Mutating a minibinder against a bacterial YdhG-like domain-containing protein

Target sequence: MAYEAKTRPTDADVGQFVETVRSPTRRRDAYTLLDLHAQITGLEPVMWGPSIIGYGSHHYRYATGHEGDMPAAAFSPRTAATTFYLYGQDDDDHLLAELGPHRRGVGCLYVTNLERVDMDVLERLIRRSYEALTP

Starting binder sequence: QKTLKELFDEFAKKYEKKIEKGKKYLSEEEIKEAEELLKILKEISKNPEASEGFKILAAAIIMSFIDDILDYKEKQ

Co-folded model of the target and the binder:
């Protein structure tokens, strides 16, 4: 029996989701990030669960035989900040030092306002993560 | 300096507490969904074929899914 993980892509409309984002800053930044992630990946956005906008897919298999997918690049416009889901944060310190205001979480990066960060640096962070998952 | 197991144990404890708090204002089905996601989080930590980086990324995504369920009562 193969379970489908809840991290699978859905048919939900990404544009409709972005329009529900209440903060004008978060919503504007989300539209910018739709374009940026499309440029980096060459792919169309897909909703993963209720709030994660993902691009591409990386398949995994549990030791128990359960299988699932993860987006190869993803972000989520959330109440406190935009969350970026980033693989392999091994040596991002040099880029993060150049980015501008941010906070780091485990497996993710938080930014409250793209106007305050260096977008070329942000692109490098996202591209590095995406390419690490899709060599 | 935490091991991956210690880190995932901390995640699990944190979200067990958050789910318990959610029981007073979320539906039984929302709580069941959050608990199933927590189970998946614990299973990912034990996958011997996944890299540490992948496990950490998956954990961030799963915890965001749980937060979406639990933050329904949040006023925004």
């Amino acid at each position: 029996m193969a379970y489908e993980a809840k991290t699978r892509p859905t048919d939900a409309d990404v544009g409709q989701f972005v329009e529900t984002v209440r903060s004008p800053t978060r919503r504007r930044d989300a539209y910018t990030l739709l374009d940026l992630h499309a440029q980096i990946t060459g792919l169309e956005p897909v909703m993963w669960g209720p709030s994660i906008i993902g691009y591409g897919s990386h398949h995994y298999r549990y030791a128990t035989g359960h299988e699932g997918d993860m987006p190869a690049a993803a972000f989520s416009p959330r109440t406190a900040a935009t969350t970026f889901y980033l693989y392999g944060q091994d040596d991002d310190d040099h880029l993060l030092a150049e980015l501008g205001p941010h906070r780091r979480g485990v497996g993710c990066l938080y930014v409250t306002n793209l106007e305050r960060v260096d977008m070329d640096v942000l692109e490098r962070l996202i591209r590095r993560s995406y390419e690490a998952l899709t060599p | 300096q935490k091991t991956l197991k210690e880190l995932f144990d901390e995640f699990a404890k944190k979200y067990e507490k958050k789910i318990e708090k959610g029981k007073k204002y979320l539906s039984e089905e929302e709580i069941k969904e959050a608990e199933e996601l927590l189970k998946i989080l614990k299973e990912i930590s034990k996958n011997p074929e996944a890299s540490e980086g992948f496990k950490i990324l998956a954990a961030a995504i799963i915890m965001s899914f749980i937060d979406d369920i639990l933050d329904y009562k949040e006023k925004q």

All structures and changes in binding described here are computed predictions, not laboratory measurements.

1. Problem: What does p.Glu33Phe, in the binder's second helix, do to the starting design? Solution: The mutant ranks about the same, so the starting design remains the baseline. Glutamate rests against target Lys6, whereas phenylalanine lies against target Tyr3 and Ala5. Exchanging a charge for an aromatic ring changes the partners without an evident net gain.

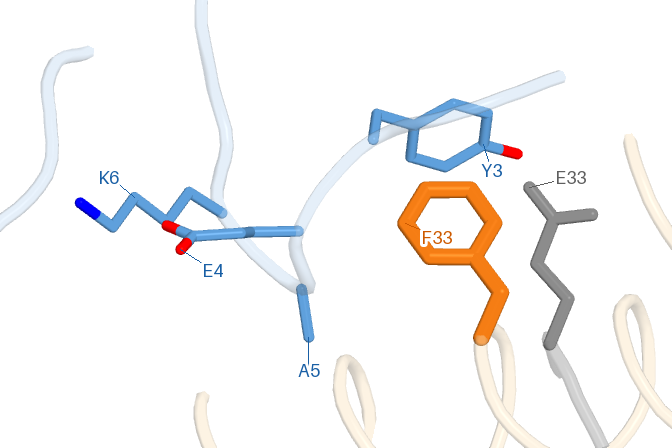
The p.Glu33Phe site, with the old side chain in gray, the new one in orange, and target Tyr3, Glu4, Ala5 and Lys6 in blue. Here and below, any dashes link polar atoms that lie close in one sampled model; a bond that most other predictions lack is treated as absent in the text.

2. Problem: How does p.Ala60Gly, which removes a methyl group from the binder's third helix, fare? Solution: The modelled interface holds level, and alanine stays. Alanine sits against target Tyr85 and Gly107, while glycine only grazes target Tyr85 and Val106. Binder Met63 gains contact with target Val106, which may offset the looser fit.

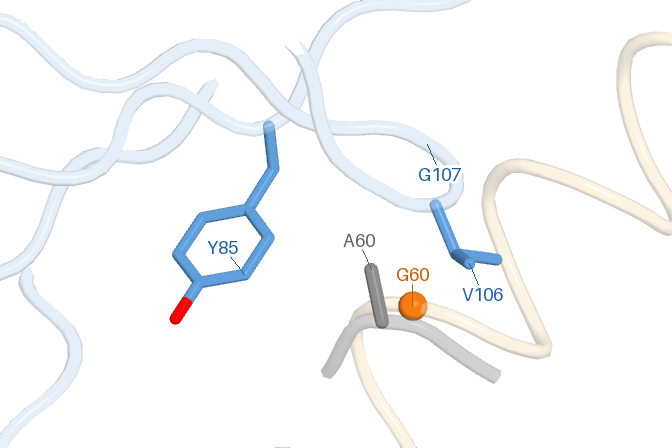
Mutation p.Ala60Gly beside target Tyr85, Val106 and Gly107.

3. Problem: What follows from p.Ile62Val, a shortening in the third helix? Solution: The ranking is essentially unchanged, and the baseline stands. Both side chains merely brush target Thr7, so there seems to be little packing to lose. A new hydrogen bond from binder Glu43 to target Thr64 brings no apparent advantage.

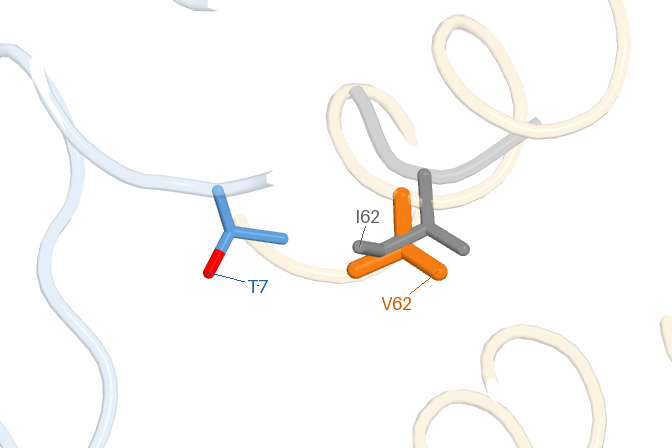
Mutation p.Ile62Val near target Thr7.

4. Problem: What happens when p.Ile56Leu moves a side-chain branch in the third helix? Solution: The modelled interface improves, and this mutant becomes the baseline. Both isomers lie against target Val106. The new contacts arise elsewhere: binder Phe54 meets target Tyr87, and binder Ala60 meets target Cys108. Leucine generally suits helices better and may let this one settle differently in this design, but its own contact does not explain the gain.

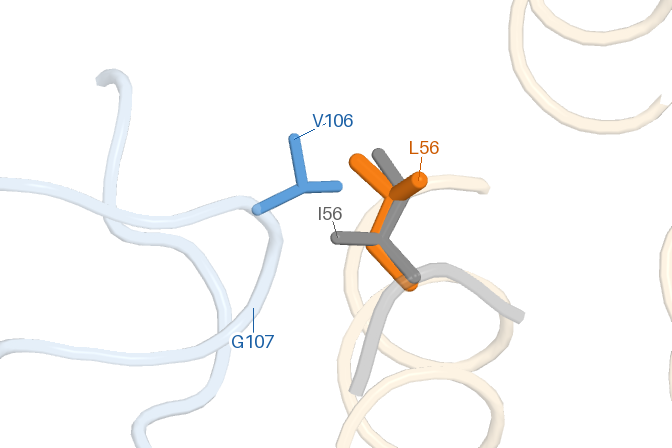
Mutation p.Ile56Leu with target Val106 and Gly107.

5. Problem: How does p.Asp68Leu, later in the third helix, compare with the baseline? Solution: It ranks far worse and is discarded. Aspartate touches target Pro50, hydrogen-bonds to target Ser51 and forms a salt bridge with target Arg78. Leucine lies against target Pro50 and Ile52 but can make neither polar interaction, which probably accounts for the large drop. Binder Phe65 also leaves target Gly49, and fresh contacts elsewhere with target Lys6, Tyr62 and His66 do not compensate.

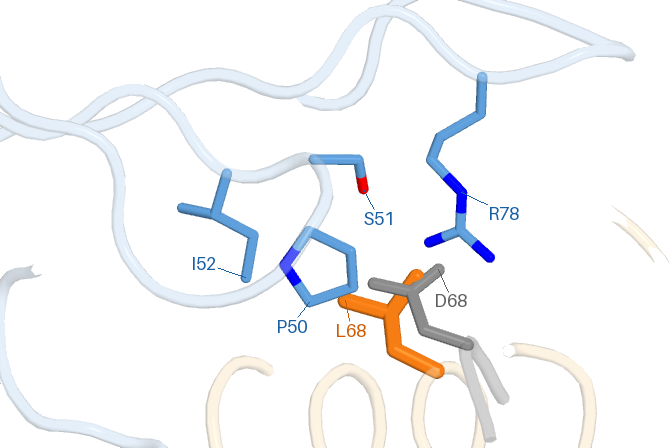
Mutation p.Asp68Leu among target Pro50, Ser51, Ile52 and Arg78.

6. Problem: What is the effect of p.Leu57Tyr in the third helix? Solution: The mutant ranks better, so the baseline now carries both Leu56 and Tyr57. Tyrosine keeps leucine's contacts with target Tyr85, Leu86 and Tyr87, reaches target Leu133, and hydrogen-bonds to the backbone of target Pro71. A longer ring with a polar tip seems to suit this largely hydrophobic site. The binder's contacts also shift elsewhere: Ile40 moves from target Tyr62 to Tyr3, Glu43 hydrogen-bonds to target His66, Ile44 leaves target Tyr62, and Asn47 loses its bond to the backbone of target Arg61.

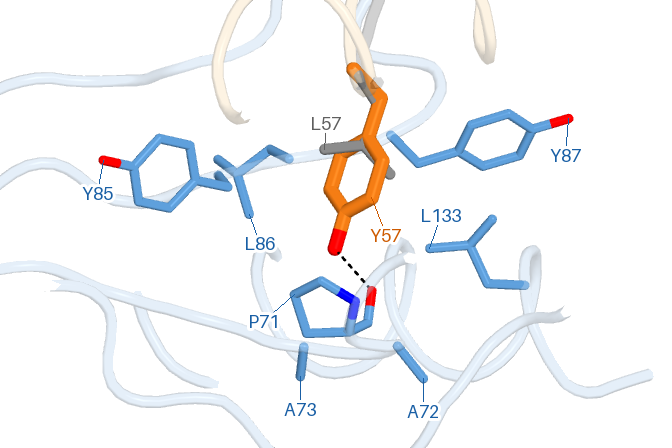
Mutation p.Leu57Tyr with target Pro71, Tyr85, Leu86, Tyr87 and Leu133.

7. Problem: Where does p.Tyr57Glu, at the same binder position, rank? Solution: The modelled interface deteriorates, and tyrosine is retained. Glutamate still touches target Tyr85, Leu86 and Tyr87, but loses target Leu133 and the bond to the target Pro71 backbone. A carboxylate cannot donate a hydrogen bond as the hydroxyl does, and its charge is probably costly among these neighbors. Binder Ile40 also parts from target Tyr3, and binder Glu49 from target Tyr62 and Ala63.

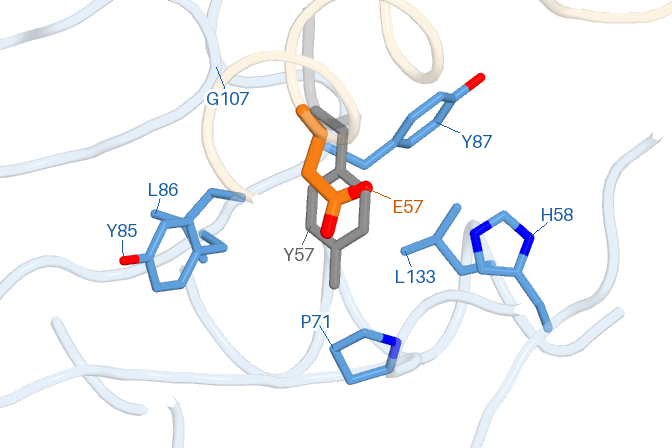
Mutation p.Tyr57Glu among target Pro71, Tyr85, Leu86, Tyr87 and Leu133.

8. Problem: What does p.Glu33Ile, placing a branched hydrophobic residue in the second helix, do? Solution: It makes no real difference to the ranking and is not kept. Glutamate only skims target Lys6 in this baseline, and isoleucine finds no lasting partner, suggesting a peripheral position. Binder Ile40 loses target Tyr3 without apparent cost.

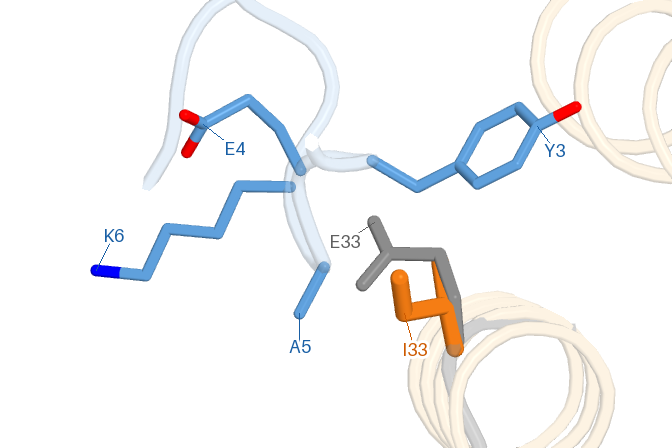
Mutation p.Glu33Ile near target Tyr3, Glu4, Ala5 and Lys6.

9. Problem: How does the design respond to p.Ile40Leu in the second helix? Solution: Mutant and baseline rank alike, so isoleucine stays. Either isomer offers a hydrophobic surface to target Tyr3. Binder Glu36 gains a salt bridge with target Lys6 while binder Glu43 loses its hydrogen bond to target His66, changes that may cancel or simply matter little.

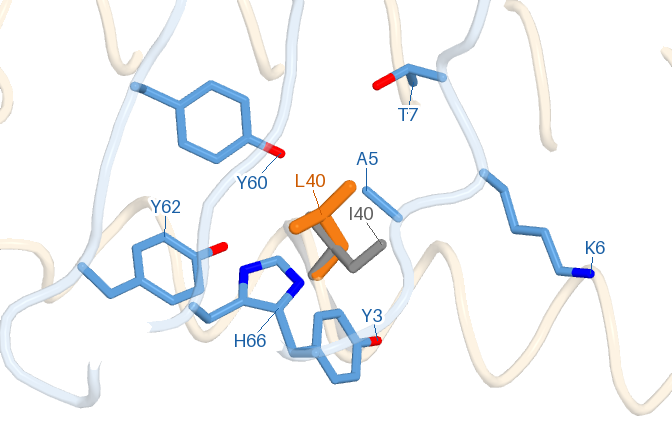
Mutation p.Ile40Leu with target Tyr3, Lys6, Tyr60, Tyr62 and His66.

10. Problem: What comes of p.Gly53Lys, adding a positive charge early in the third helix? Solution: The modelled interface is about as good as before, and the baseline is unchanged. Glycine hardly reaches target Tyr87 and Gly88; lysine lies along both and forms a salt bridge with target Asp91. Binder Glu36 also pairs with target Lys6, but packing from the second helix against target Tyr3 and His66 is lost. Those losses, or the cost of ordering a flexible lysine, may absorb any benefit.

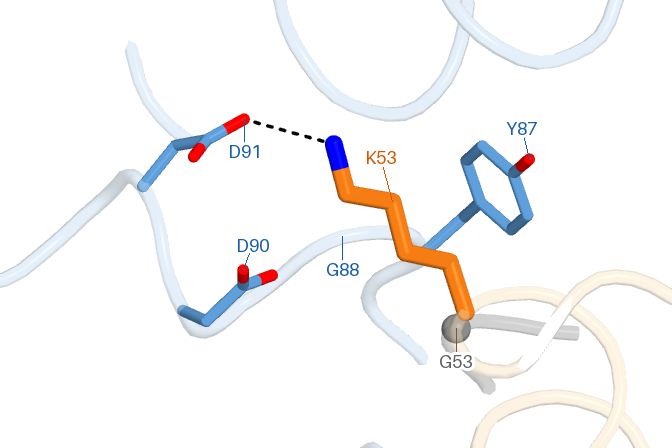
Mutation p.Gly53Lys beside target Tyr87, Gly88, Asp90 and Asp91.

11. Problem: How does p.Glu74Phe, near the binder's C terminus, fare? Solution: The ranking holds steady, and the mutation is dropped. Neither side chain makes a persistent contact with the target, so the ring apparently has nothing to engage. Binder Ala58 picks up target Met70, to no evident effect.

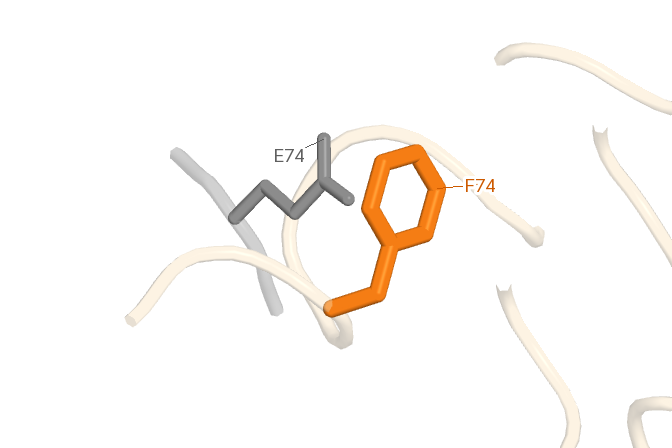
Mutation p.Glu74Phe, with the old binder overlaid on the new pose and no target residue near enough to draw.

12. Problem: What is the result of p.Glu43Thr in the second helix? Solution: This mutant ranks on a par with the baseline, which stays. Glutamate hydrogen-bonds to target Tyr3 and His66 and leans on the latter. The shorter threonine keeps only the packing against target His66, suggesting that these bonds add little, perhaps because water can replace them.

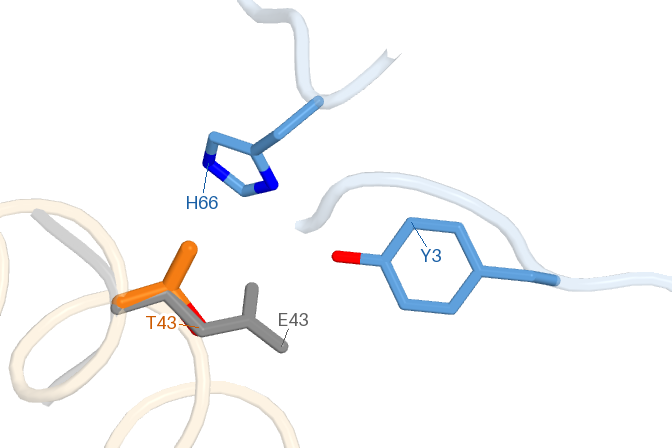
Mutation p.Glu43Thr with target Tyr3 and His66.

13. Problem: What happens when p.Phe11Tyr adds a hydroxyl in the first helix? Solution: The modelled interface neither improves nor deteriorates appreciably, and phenylalanine remains. Both rings rest on target Val106, and the hydroxyl gains no hydrogen bond to the target. Binder Ile40 loses target Tyr3 and binder Glu43 its bond to target His66, again without visible penalty.

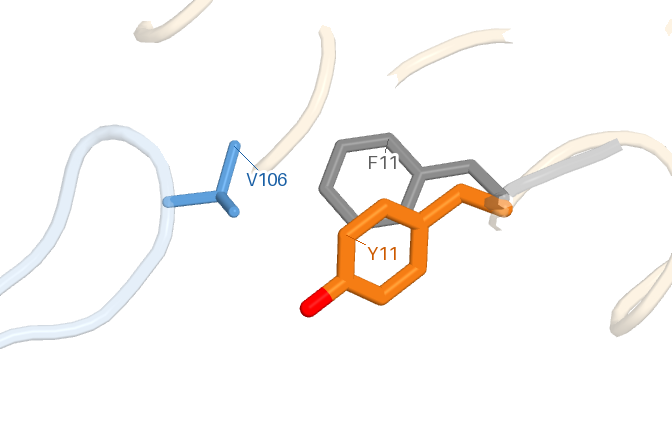
Mutation p.Phe11Tyr beside target Val106.

14. Problem: How does p.Leu56Ile, restoring the starting residue in the third helix, compare? Solution: It ranks about the same, so Leu56 is carried forward. Contact with target Val106 persists, although binder Ser51 and Phe54 lose their interactions with target Tyr87, and binder Ile40 leaves target Tyr3. Leucine's earlier advantage is not seen with binder Tyr57 present. It may depend on the surrounding sequence, but the contacts do not settle why.

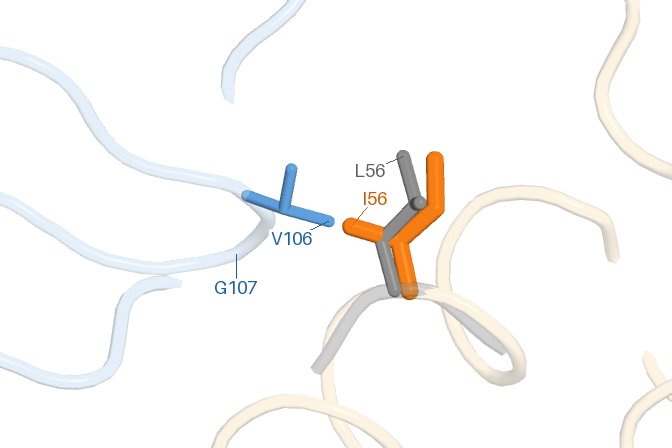
Mutation p.Leu56Ile with target Val106 and Gly107.

15. Problem: What does p.Glu33Asp, a shorter acid in the second helix, do? Solution: The ranking scarcely moves, and glutamate stays. Each acid makes only glancing contact with target Lys6, and binder Ile40 slips off target Tyr3. With aromatic, aliphatic and acidic replacements all neutral, binder position 33 appears to contribute little.

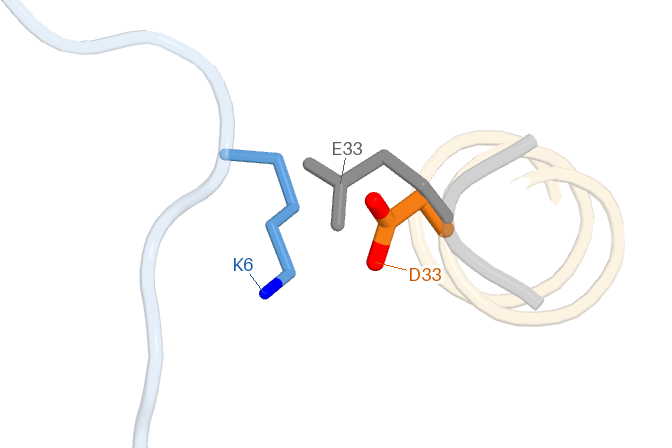
Mutation p.Glu33Asp near target Lys6.

16. Problem: What follows from p.Phe54Ile in the third helix? Solution: The mutant ranks worse and is set aside. Phenylalanine spans target His58, Tyr60, Met70 and Tyr87; isoleucine keeps the others but misses Tyr60. Binder Ile44 also leaves target Tyr60 for Tyr62, amid other shifts that include lost packing against target Lys6 and His66. The broad, flat ring probably fills this aromatic-rich site in a way that a smaller, branched side chain cannot.

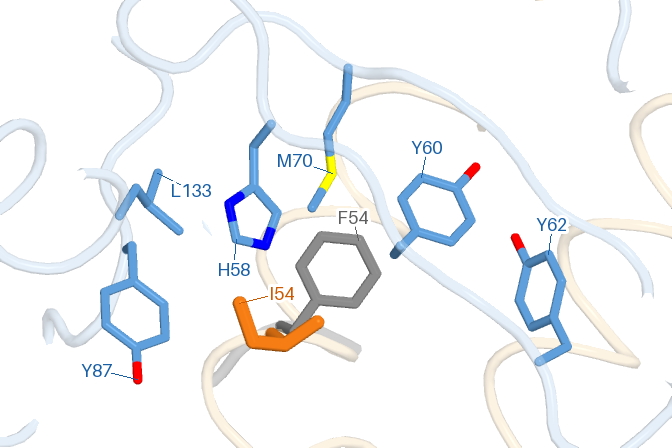
Mutation p.Phe54Ile among target His58, Tyr60, Met70 and Tyr87.

17. Problem: Where does p.Ile44Phe, an enlargement in the second helix, rank? Solution: It comes out roughly level, leaving the baseline in place. The ring keeps isoleucine's contact with target Tyr60 and adds target His66, while binder Phe54 reaches target Leu133. Hydrogen bonds from binder Glu43 to target His66 and from binder Ser51 to target Tyr87 disappear, possibly balancing the added packing.

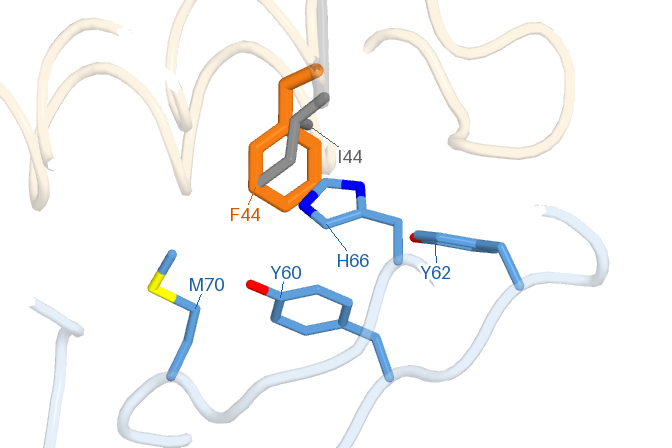
Mutation p.Ile44Phe with target Tyr60, Tyr62, His66 and Met70.

18. Problem: How does the design respond to p.Phe65Val in the third helix? Solution: The modelled interface rates much the same, and the mutation is not adopted. Phenylalanine lies against target Thr7, Trp48, Gly49 and Ile52, whereas valine only brushes target Trp48, Pro50 and Ile52. Binder Ala58 gains target Met70, but the contacts do not readily explain why losing the ring costs so little.

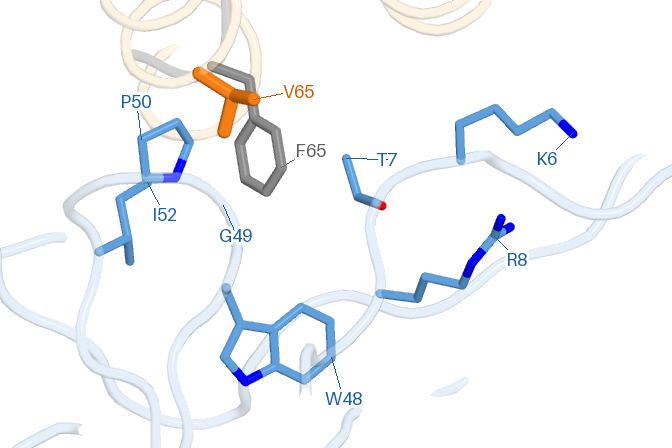
Mutation p.Phe65Val among target Thr7, Trp48, Gly49, Pro50 and Ile52.

19. Problem: What is the effect of p.Ile61Val in the middle of the third helix? Solution: No clear change in rank results, so isoleucine is kept. Valine holds on to target Met70 and Tyr85 but gives up target Pro71, and the remaining hydrophobic contact seems sufficient. Elsewhere, binder Glu36 pairs with target Lys6, binder Ala58 meets target Met70, and binder Glu43 loses its bond to target His66.

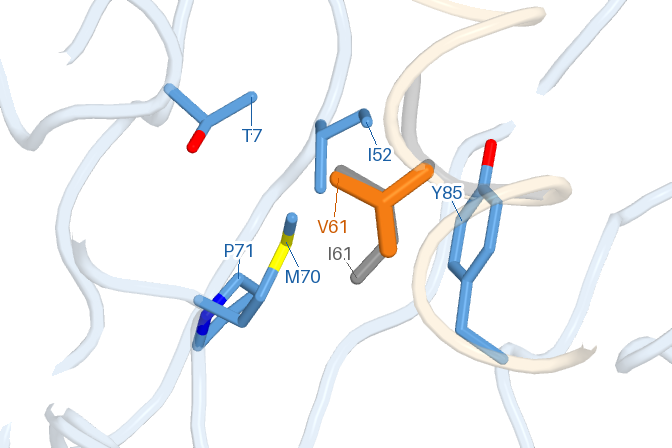
Mutation p.Ile61Val beside target Met70, Pro71 and Tyr85.

The best design overall carries p.Ile56Leu and p.Leu57Tyr. It ranks far better than the start, and its interface is predicted with confidence.

Final binder sequence: QKTLKELFDEFAKKYEKKIEKGKKYLSEEEIKEAEELLKILKEISKNPEASEGFKLYAAAIIMSFIDDILDYKEKQ

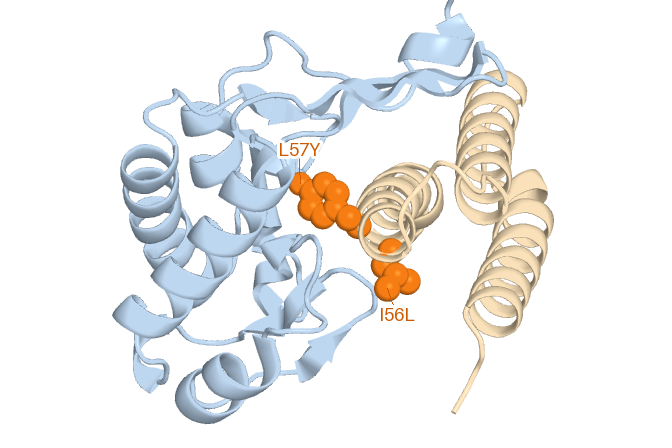
The whole final complex, with the target in pale blue, the binder in pale orange, and binder Leu56 and Tyr57 as orange spheres.

The predictions favor a binder anchored by its third helix. At position 57 they favor tyrosine over leucine or glutamate, with the ring against target Tyr85, Leu86, Tyr87 and Leu133 and a hydrogen bond to the target Pro71 backbone. At 54 they favor an aromatic ring spanning target His58, Tyr60, Met70 and Tyr87, and at 68 an aspartate that engages target Ser51 and Arg78. Position 56 presents a hydrophobic side chain to target Val106, with leucine and isoleucine comparable once Tyr57 is present.

Binder Ala60, Ile61, Ser64 and Phe65 fill out this face; smaller residues are individually tolerated at 60, 61 and 65, while 64 is untested. The mutations tried in the first and second helices, and at 53, 62 and 74, leave predicted binding about the same, even when they add contacts. What the predictions disfavor is a negative charge at 57, trading the ring at 54 for a smaller branched side chain and, most strongly, replacing the acid at 68 with a hydrophobic residue such as leucine.